A histidine in a loop of the bacterial MmcQ-like protein is the most distinctive residue of the site examined here. Flanked by a tyrosine and a leucine, it belongs to a surface that combines hydrophobic side chains with several lysines. The binder set against this target is a helical miniprotein of 90 residues.

The target sequence is: MSKFKIYKKICLMLPESEETYPFGPENCVIKVNDKMFAILDEIEISLKCNPDLALDYREMYEGVKPGYHLNKKHWNTVVLESDVKRKAIVEMIIHSYKCVVGKMPKATREMLLTKLEDQMEFLK

The starting binder sequence is: MKKKTLWEEEKEIFEELKKSAGKSKEALEIINEIKEGVEDMDELVKLLKKLGKYYTLEQVKKMEKLAEKAEGRAQSLNIMLIVLKKEAKN

The two are predicted to dock like this:
Amino acid sequence: MSKFKIYKKICLMLPESEETYPFGPENCVIKVNDKMFAILDEIEISLKCNPDLALDYREMYEGVKPGYHLNKKHWNTVVLESDVKRKAIVEMIIHSYKCVVGKMPKATREMLLTKLEDQMEFLK
Amino acid sequence: MKKKTLWEEEKEIFEELKKSAGKSKEALEIINEIKEGVEDMDELVKLLKKLGKYYTLEQVKKMEKLAEKAEGRAQSLNIMLIVLKKEAKN
Repeated sequence: MSKFKIYKKICLMLPESEETYPFGPENCVIKVNDKMFAILDEIEISLKCNPDLALDYREMYEGVKPGYHLNKKHWNTVVLESDVKRKAIVEMIIHSYKCVVGKMPKATREMLLTKLEDQMEFLK
Repeated sequence: MKKKTLWEEEKEIFEELKKSAGKSKEALEIINEIKEGVEDMDELVKLLKKLGKYYTLEQVKKMEKLAEKAEGRAQSLNIMLIVLKKEAKN
């Protein structure tokens, strides 16, 4: 299974996540409550990140680059075939989901984060 | 042999966006907002949809050719050009 397919599957395991293809079949956009939290192709995944942590990741990993052109402060792009190991990419995916959900109205935010916590207990 | 860097490509594309926008104050304001950065990709896509309406398909195709010269074309640049092309005037 390609890394693209692996990380797409992991993204879709997160509560109420949906795959969409607004830019064609080669770029998968994962949304939660109609908000983008991951953009994937065969080479890279772009993820939202706390600005200070985003800088830390860029310093730690060769495979982590600023979200080019766009929101460099809040988005990183991670090269799938790089020094960033699967466990770290999964943590970054979950972090991106939390960043996006964290800006949602309280009721929605609490419901989704509770589902996420329950799911993470199961996945241990 | 040596291809343009992503930064050089970004400059050329944004210069072409401004040139092709002419004196449209509305388009130039949208370009500046994009350059300064938006927090969320959804907001960027919304701005790109508004911006695309100020261009012809021919103008966007010219921008695509400029981008094709870059090695390792960024995911977000590709997305920008797709949205502009979809919204461009006939």

All structures and effects on binding described below are computed, reflecting how a structure prediction model judges the interface, and none is measured. In the starting complex, binder helix 1 lies against target Y68, H69 and K72. An acidic binder loop faces target K48 and K103, while helices 3 and 5 cover target F23, M36, I39, L70 and W75. Each mutant is made from, and compared with, the template, meaning the best design up to that point.

The replacement L77R, in helix 5, is predicted to stabilize the complex. The leucine rests against target H69, whereas the arginine lies on neighbouring Y68. Binder M80 takes up contact with the histidine, and binder K86 gains a hydrogen bond to the backbone of target P22. The benefit may come from this wider engagement of the helix, and R77 is carried forward.

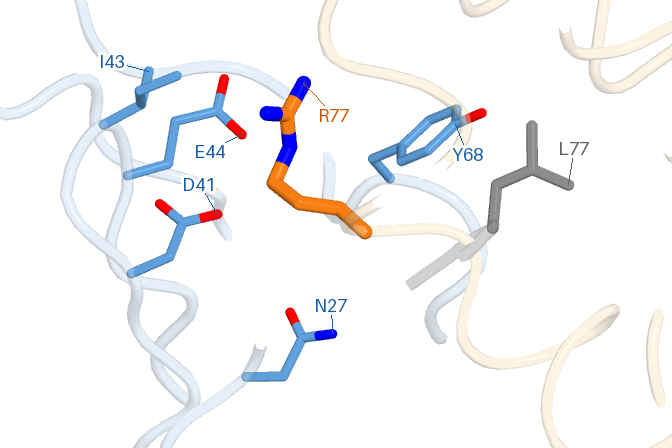
L77R near target Y68, D41 and E44, with the old binder laid onto the new pose, the old side chain gray, the new one orange and target residues blue. Throughout, dashed lines are the polar contacts of just the one model drawn; the text counts only contacts that most of the models share.

With W7E, in helix 1, the modelled interaction is essentially unchanged. The tryptophan's contacts with target P66 and K72 give way to a glutamate against target Y68. Binder I13 reaches target H69, while binder E10 loses a hydrogen bond to it. The large aromatic ring appears dispensable, though the template retains it.

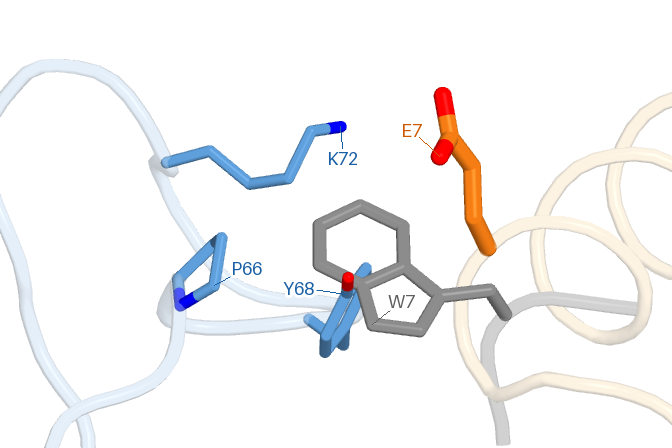
W7E beside target P66, Y68 and K72.

The combination A74S+N78Q+I82K is expected to hurt binding. Binder I82 leaves the ring of target F23 and, as lysine, forms a salt bridge with target E26 and a hydrogen bond with N27. The new serine and glutamine only graze the target, and binder E10 loses its salt bridge to target K72. The added polar contacts may not repay these losses, but no single replacement can be blamed.

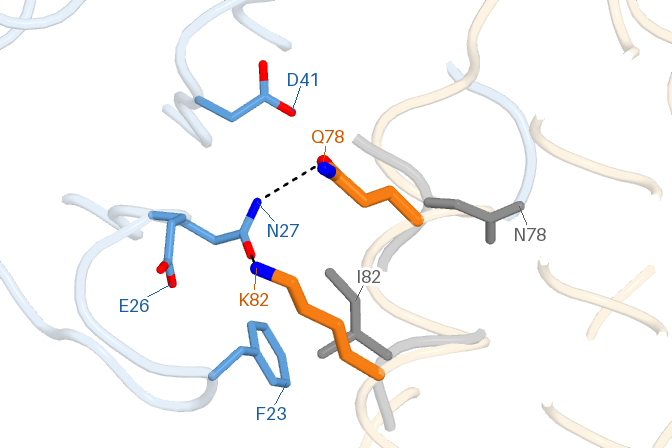
I82K and N78Q with target F23, E26, N27 and D41, the old binder laid onto the new pose.

Under E39G, in the acidic loop, the modelled interaction gets weaker. The glutamate pairs with target K48 and K103, lies against H74 and makes a backbone hydrogen bond to W75, whereas glycine keeps only marginal contacts. This isolated replacement suggests that a carboxylate between the two lysines matters, although the flexibility of glycine may also be costly.

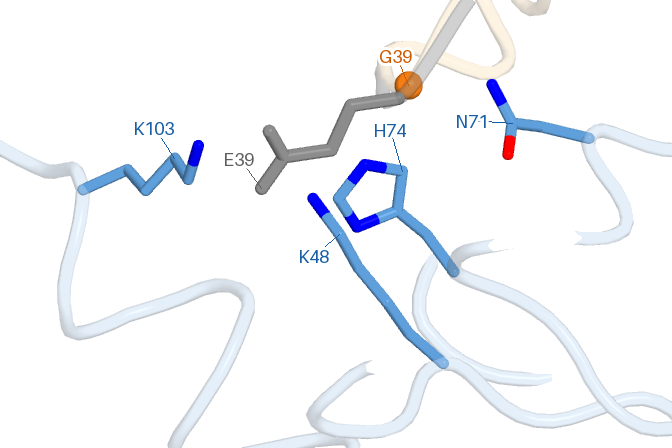
E39G among target K48, N71, H74 and K103.

The mutant E10K+E39Q+M41F is predicted to destabilize the complex severely. No reliable pose emerges, so only the old contacts can be interpreted. Binder E10 and E39 both pair with target lysines, and binder M41 nestles among target M36, I39, L70 and W75. Reversing one charge, removing another and substituting a rigid ring for a flexible chain could each contribute.

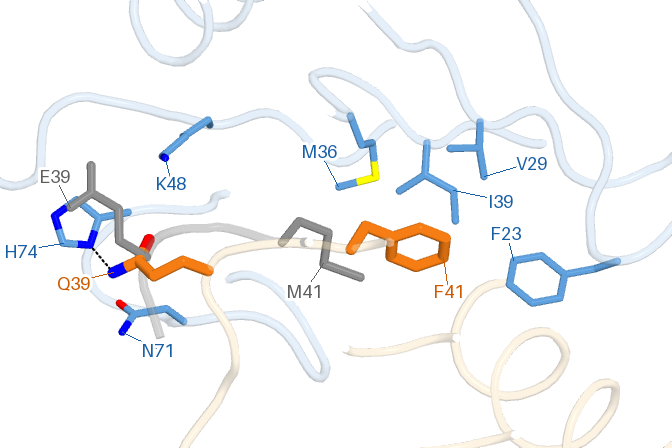
M41F and E39Q with target M36, I39, K48 and H74.

Introducing A74L+K86L makes the modelled interaction weaker. Neither leucine finds a steady partner, and the hydrogen bond from binder K86 to target P22 disappears. Elsewhere, binder W7 exchanges contacts and binder E39 no longer rests against target K48 and H74. Hydrophobic groups presumably offer little where the target does not bury them.

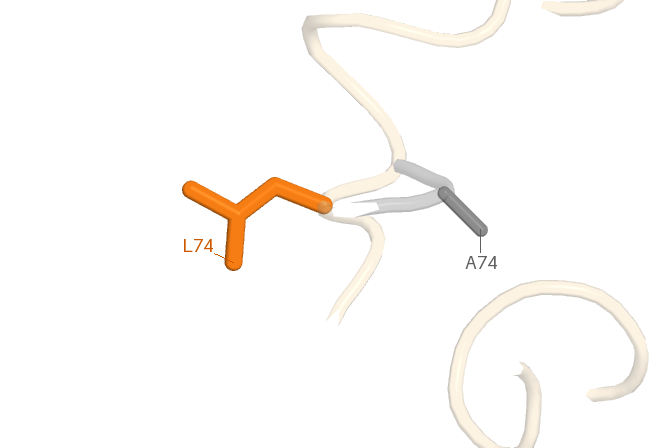
A74L, with the old binder laid onto the new pose and no target residue close enough to draw.

The pair W7E+L44N is expected to help binding. In helix 3, a hydrophobic contact with target L70 becomes a hydrogen bond from the asparagine to that residue's backbone, while binder E7 only brushes the target. Binder I13 and F14 reach target H69, and binder D42 pairs with target K31. Since W7E alone is neutral on the same template, L44N is the likelier cause. Both replacements enter the template.

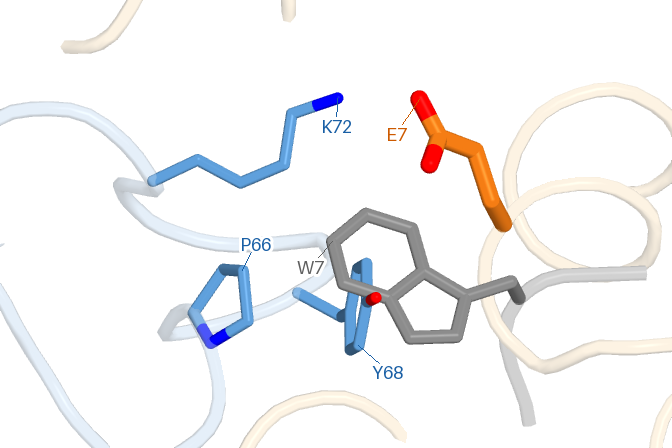
W7E with target P66, Y68 and K72.

For E9I+N44L, the prediction is a destabilized complex. Binder E9 loses its hydrogen bond to target H69, and the restored leucine touches target L70 without bonding to its backbone. Binder I13 and F14 also leave the histidine. This agrees with a preference for polar partners along the target loop, although the two replacements are not separated.

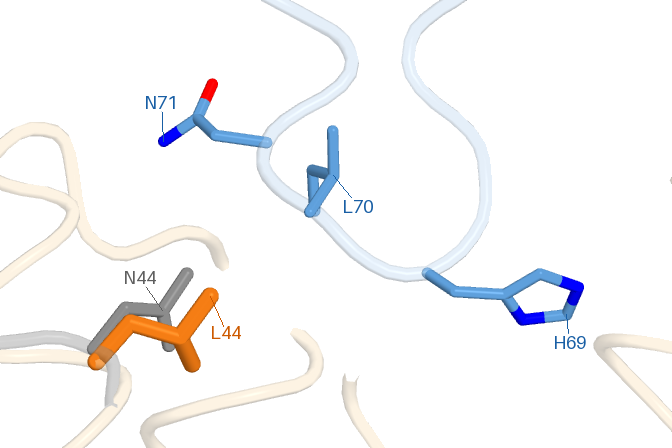
N44L beside target H69, L70 and N71.

The helix 5 mutant Q75V+S76T leaves predicted binding about the same and is not retained. Valine gives up the glutamine's hydrogen bonds to target I39, D41 and S46, keeping a backbone bond to target E44. Threonine preserves the serine's bond to the backbone of target Y68 and adds contact with G67. Either the glutamine's network contributes less than its extent suggests, or the threonine compensates.

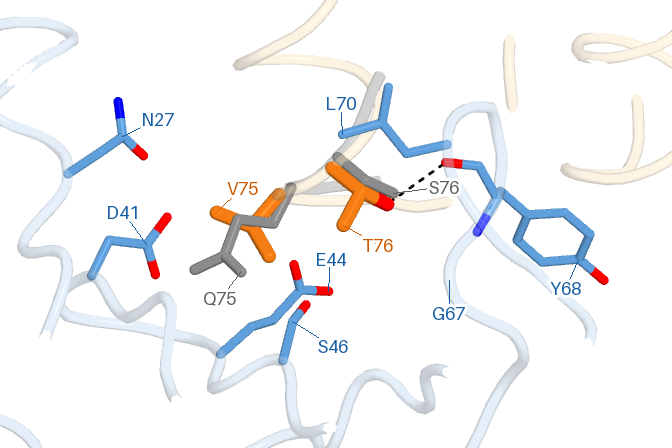
Q75V and S76T with target D41, E44, S46, G67, Y68 and L70.

The modelled interaction gets weaker with L6M+S76E+M80Y. The methionine and tyrosine keep their predecessors' partners, target Y68 and H69 respectively. The glutamate, however, loses the serine's hold on target Y68 and L70, and the pose shifts, separating binder Q75 from target I39. A long, charged side chain plausibly fits poorly where a small hydroxyl meets the target backbone, though it is not tested alone.

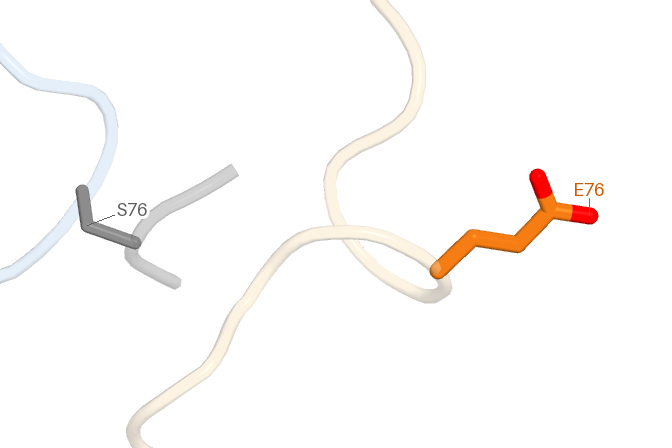
S76E, with the old binder laid onto the new pose and no target residue near enough to draw.

Combining V38G+Q75R is expected to hurt the interaction. Glycine retains the valine's backbone hydrogen bond to target N71, but arginine abandons the glutamine's network and merely skims target D41 and I43. Helix 1 also loses contacts with target H69. Because valine is tolerated at binder position 75 alongside S76T, the arginine's bulk or charge, or a loosened binder loop, seems a better explanation than the missing side-chain bonds.

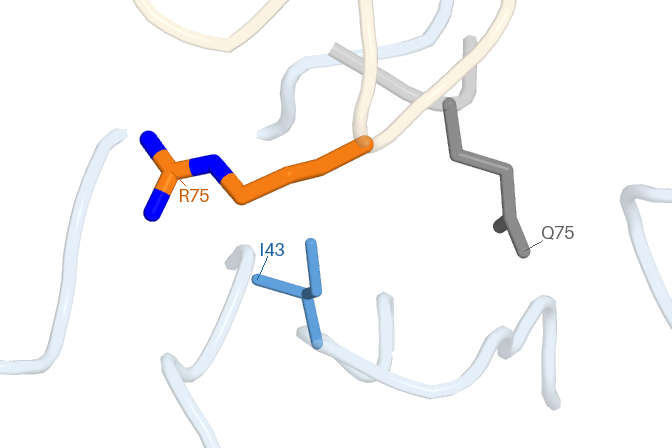
Q75R near target I43, the old binder laid onto the new pose.

With L6H+E39D+R77Y, the modelled interaction gets much weaker. The histidine still touches target Y68, and the tyrosine lies there too, whereas the arginine in this template meets target H69. The shorter aspartate keeps the salt bridge to target K103 but not that to K48, and binder E9, I13 and F14 all lose target H69. Reduced reach in the acidic loop and a less enclosed target histidine may both matter.

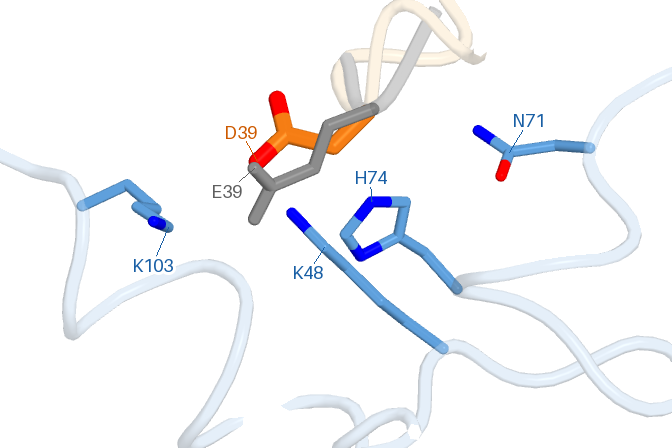
E39D among target K48, N71, H74 and K103.

The mutant T5S+F14T+A74S is predicted to stabilize the complex and becomes the template. Binder position 5 has no steady contact before or after, and F14T gives up contact with target H69. Binder S74 only lightly touches target E44, K65 and Y68, where the alanine rests on Y68, while binder S76 gains target G67. These modest changes do not explain the result.

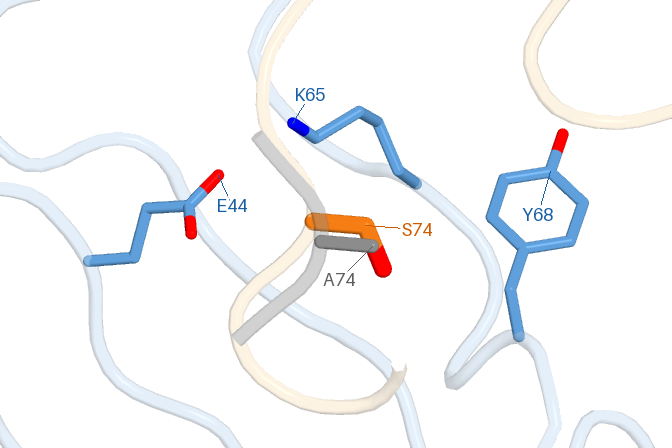
A74S with target E44, K65 and Y68.

The double charge reversal E10R+R77E is expected to hurt binding greatly. Arginine at binder position 10 keeps contact with target Y68 but loses the salt bridge to K72 and the hydrogen bond to the H69 backbone. Binder position 77 still touches that histidine, although binder R73 loses its pairing with target D41. Repulsion between the new arginine and target K72 is a plausible contributor.

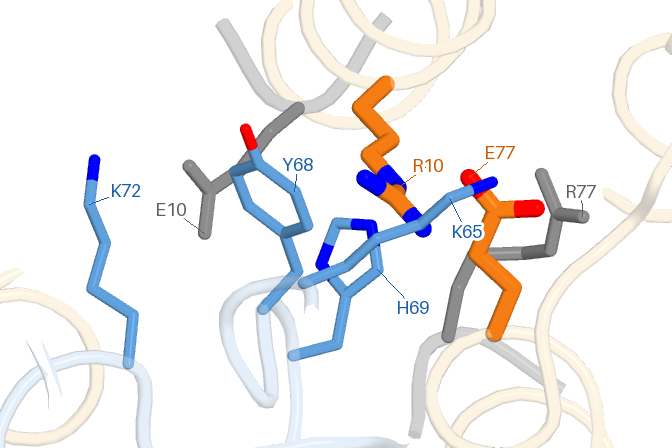
E10R and R77E with target K65, Y68, H69 and K72.

A large destabilization is predicted for E39D+M41D+N44L, which cannot be placed on the target with confidence. The replacements shorten the glutamate that reaches target K48 and K103, put a charge where methionine meets target L70 and W75, and remove the amide that bonds to the L70 backbone. Burying a carboxylate is probably costly, but its share is unknown.

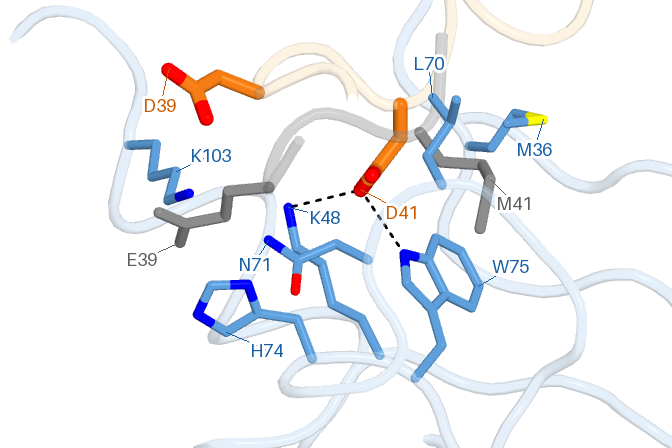
M41D and E39D with target M36, K48, L70, W75 and K103.

The modelled interaction also gets far weaker with V38E+D42H+M80E, again without a dependable pose. In the template, binder D42 pairs with target K31 and bonds to the backbone of M36, binder V38 bonds through its backbone to target N71, and binder M80 covers target H69. Losing the aspartate and charging two nonpolar positions may disrupt several of these contacts at once.

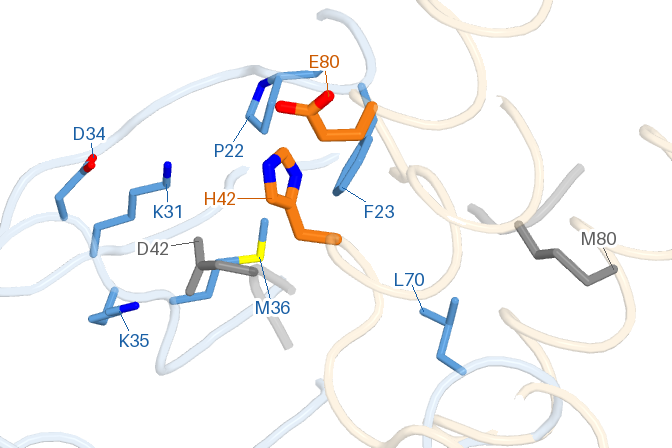
D42H and M80E with target F23, K31, K35, M36 and L70, the mutant laid onto the template's pose.

The best design overall carries T5S+W7E+F14T+L44N+A74S+L77R. Its modelled interaction is far stronger than that of the starting binder, and its interface is predicted with confidence.

Its sequence is: MKKKSLEEEEKEITEELKKSAGKSKEALEIINEIKEGVEDMDENVKLLKKLGKYYTLEQVKKMEKLAEKAEGRSQSRNIMLIVLKKEAKN

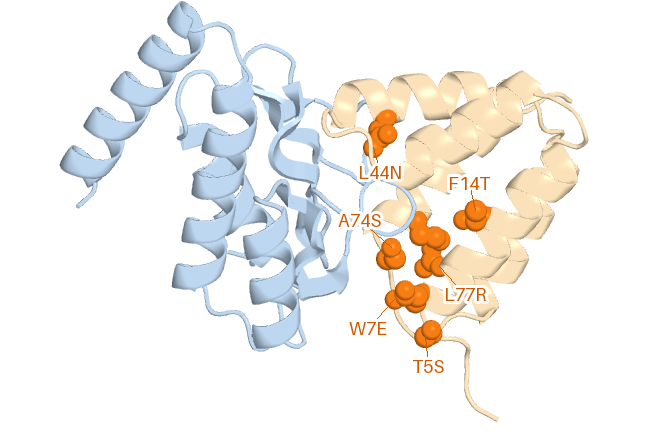
The whole final complex, with the target pale blue, the binder pale orange and side chains that differ from the start as orange spheres.

Taken together, the predictions favor a binder that meets the target's lysines with well-placed acids. The clearest case is glutamate at binder position 39, reaching target K48 and K103. Combined replacements also support binder E10 against target K72 and binder D42 against target K31. Around target H69 and L70, the preferred arrangement mixes hydrogen bonds from binder E9, E10 and N44 with packing by binder I13, R77 and M80, while a small hydroxyl residue, serine or threonine, at binder position 76 meets the backbone of target Y68. Nonpolar side chains complete the interface, with binder M41 on target L70 and W75, and binder I79 and V83 on target F23.

Binder position 7 accepts tryptophan or glutamate, and position 75 accepts glutamine or, alongside T76, valine. The predictions disfavor removing the side chain of binder E39. With less certainty, because the evidence comes from combined replacements, they also disfavor shortening that acid, placing a positive charge at binder position 10, charging positions 41 or 80, and introducing long, charged residues at positions 75 and 76.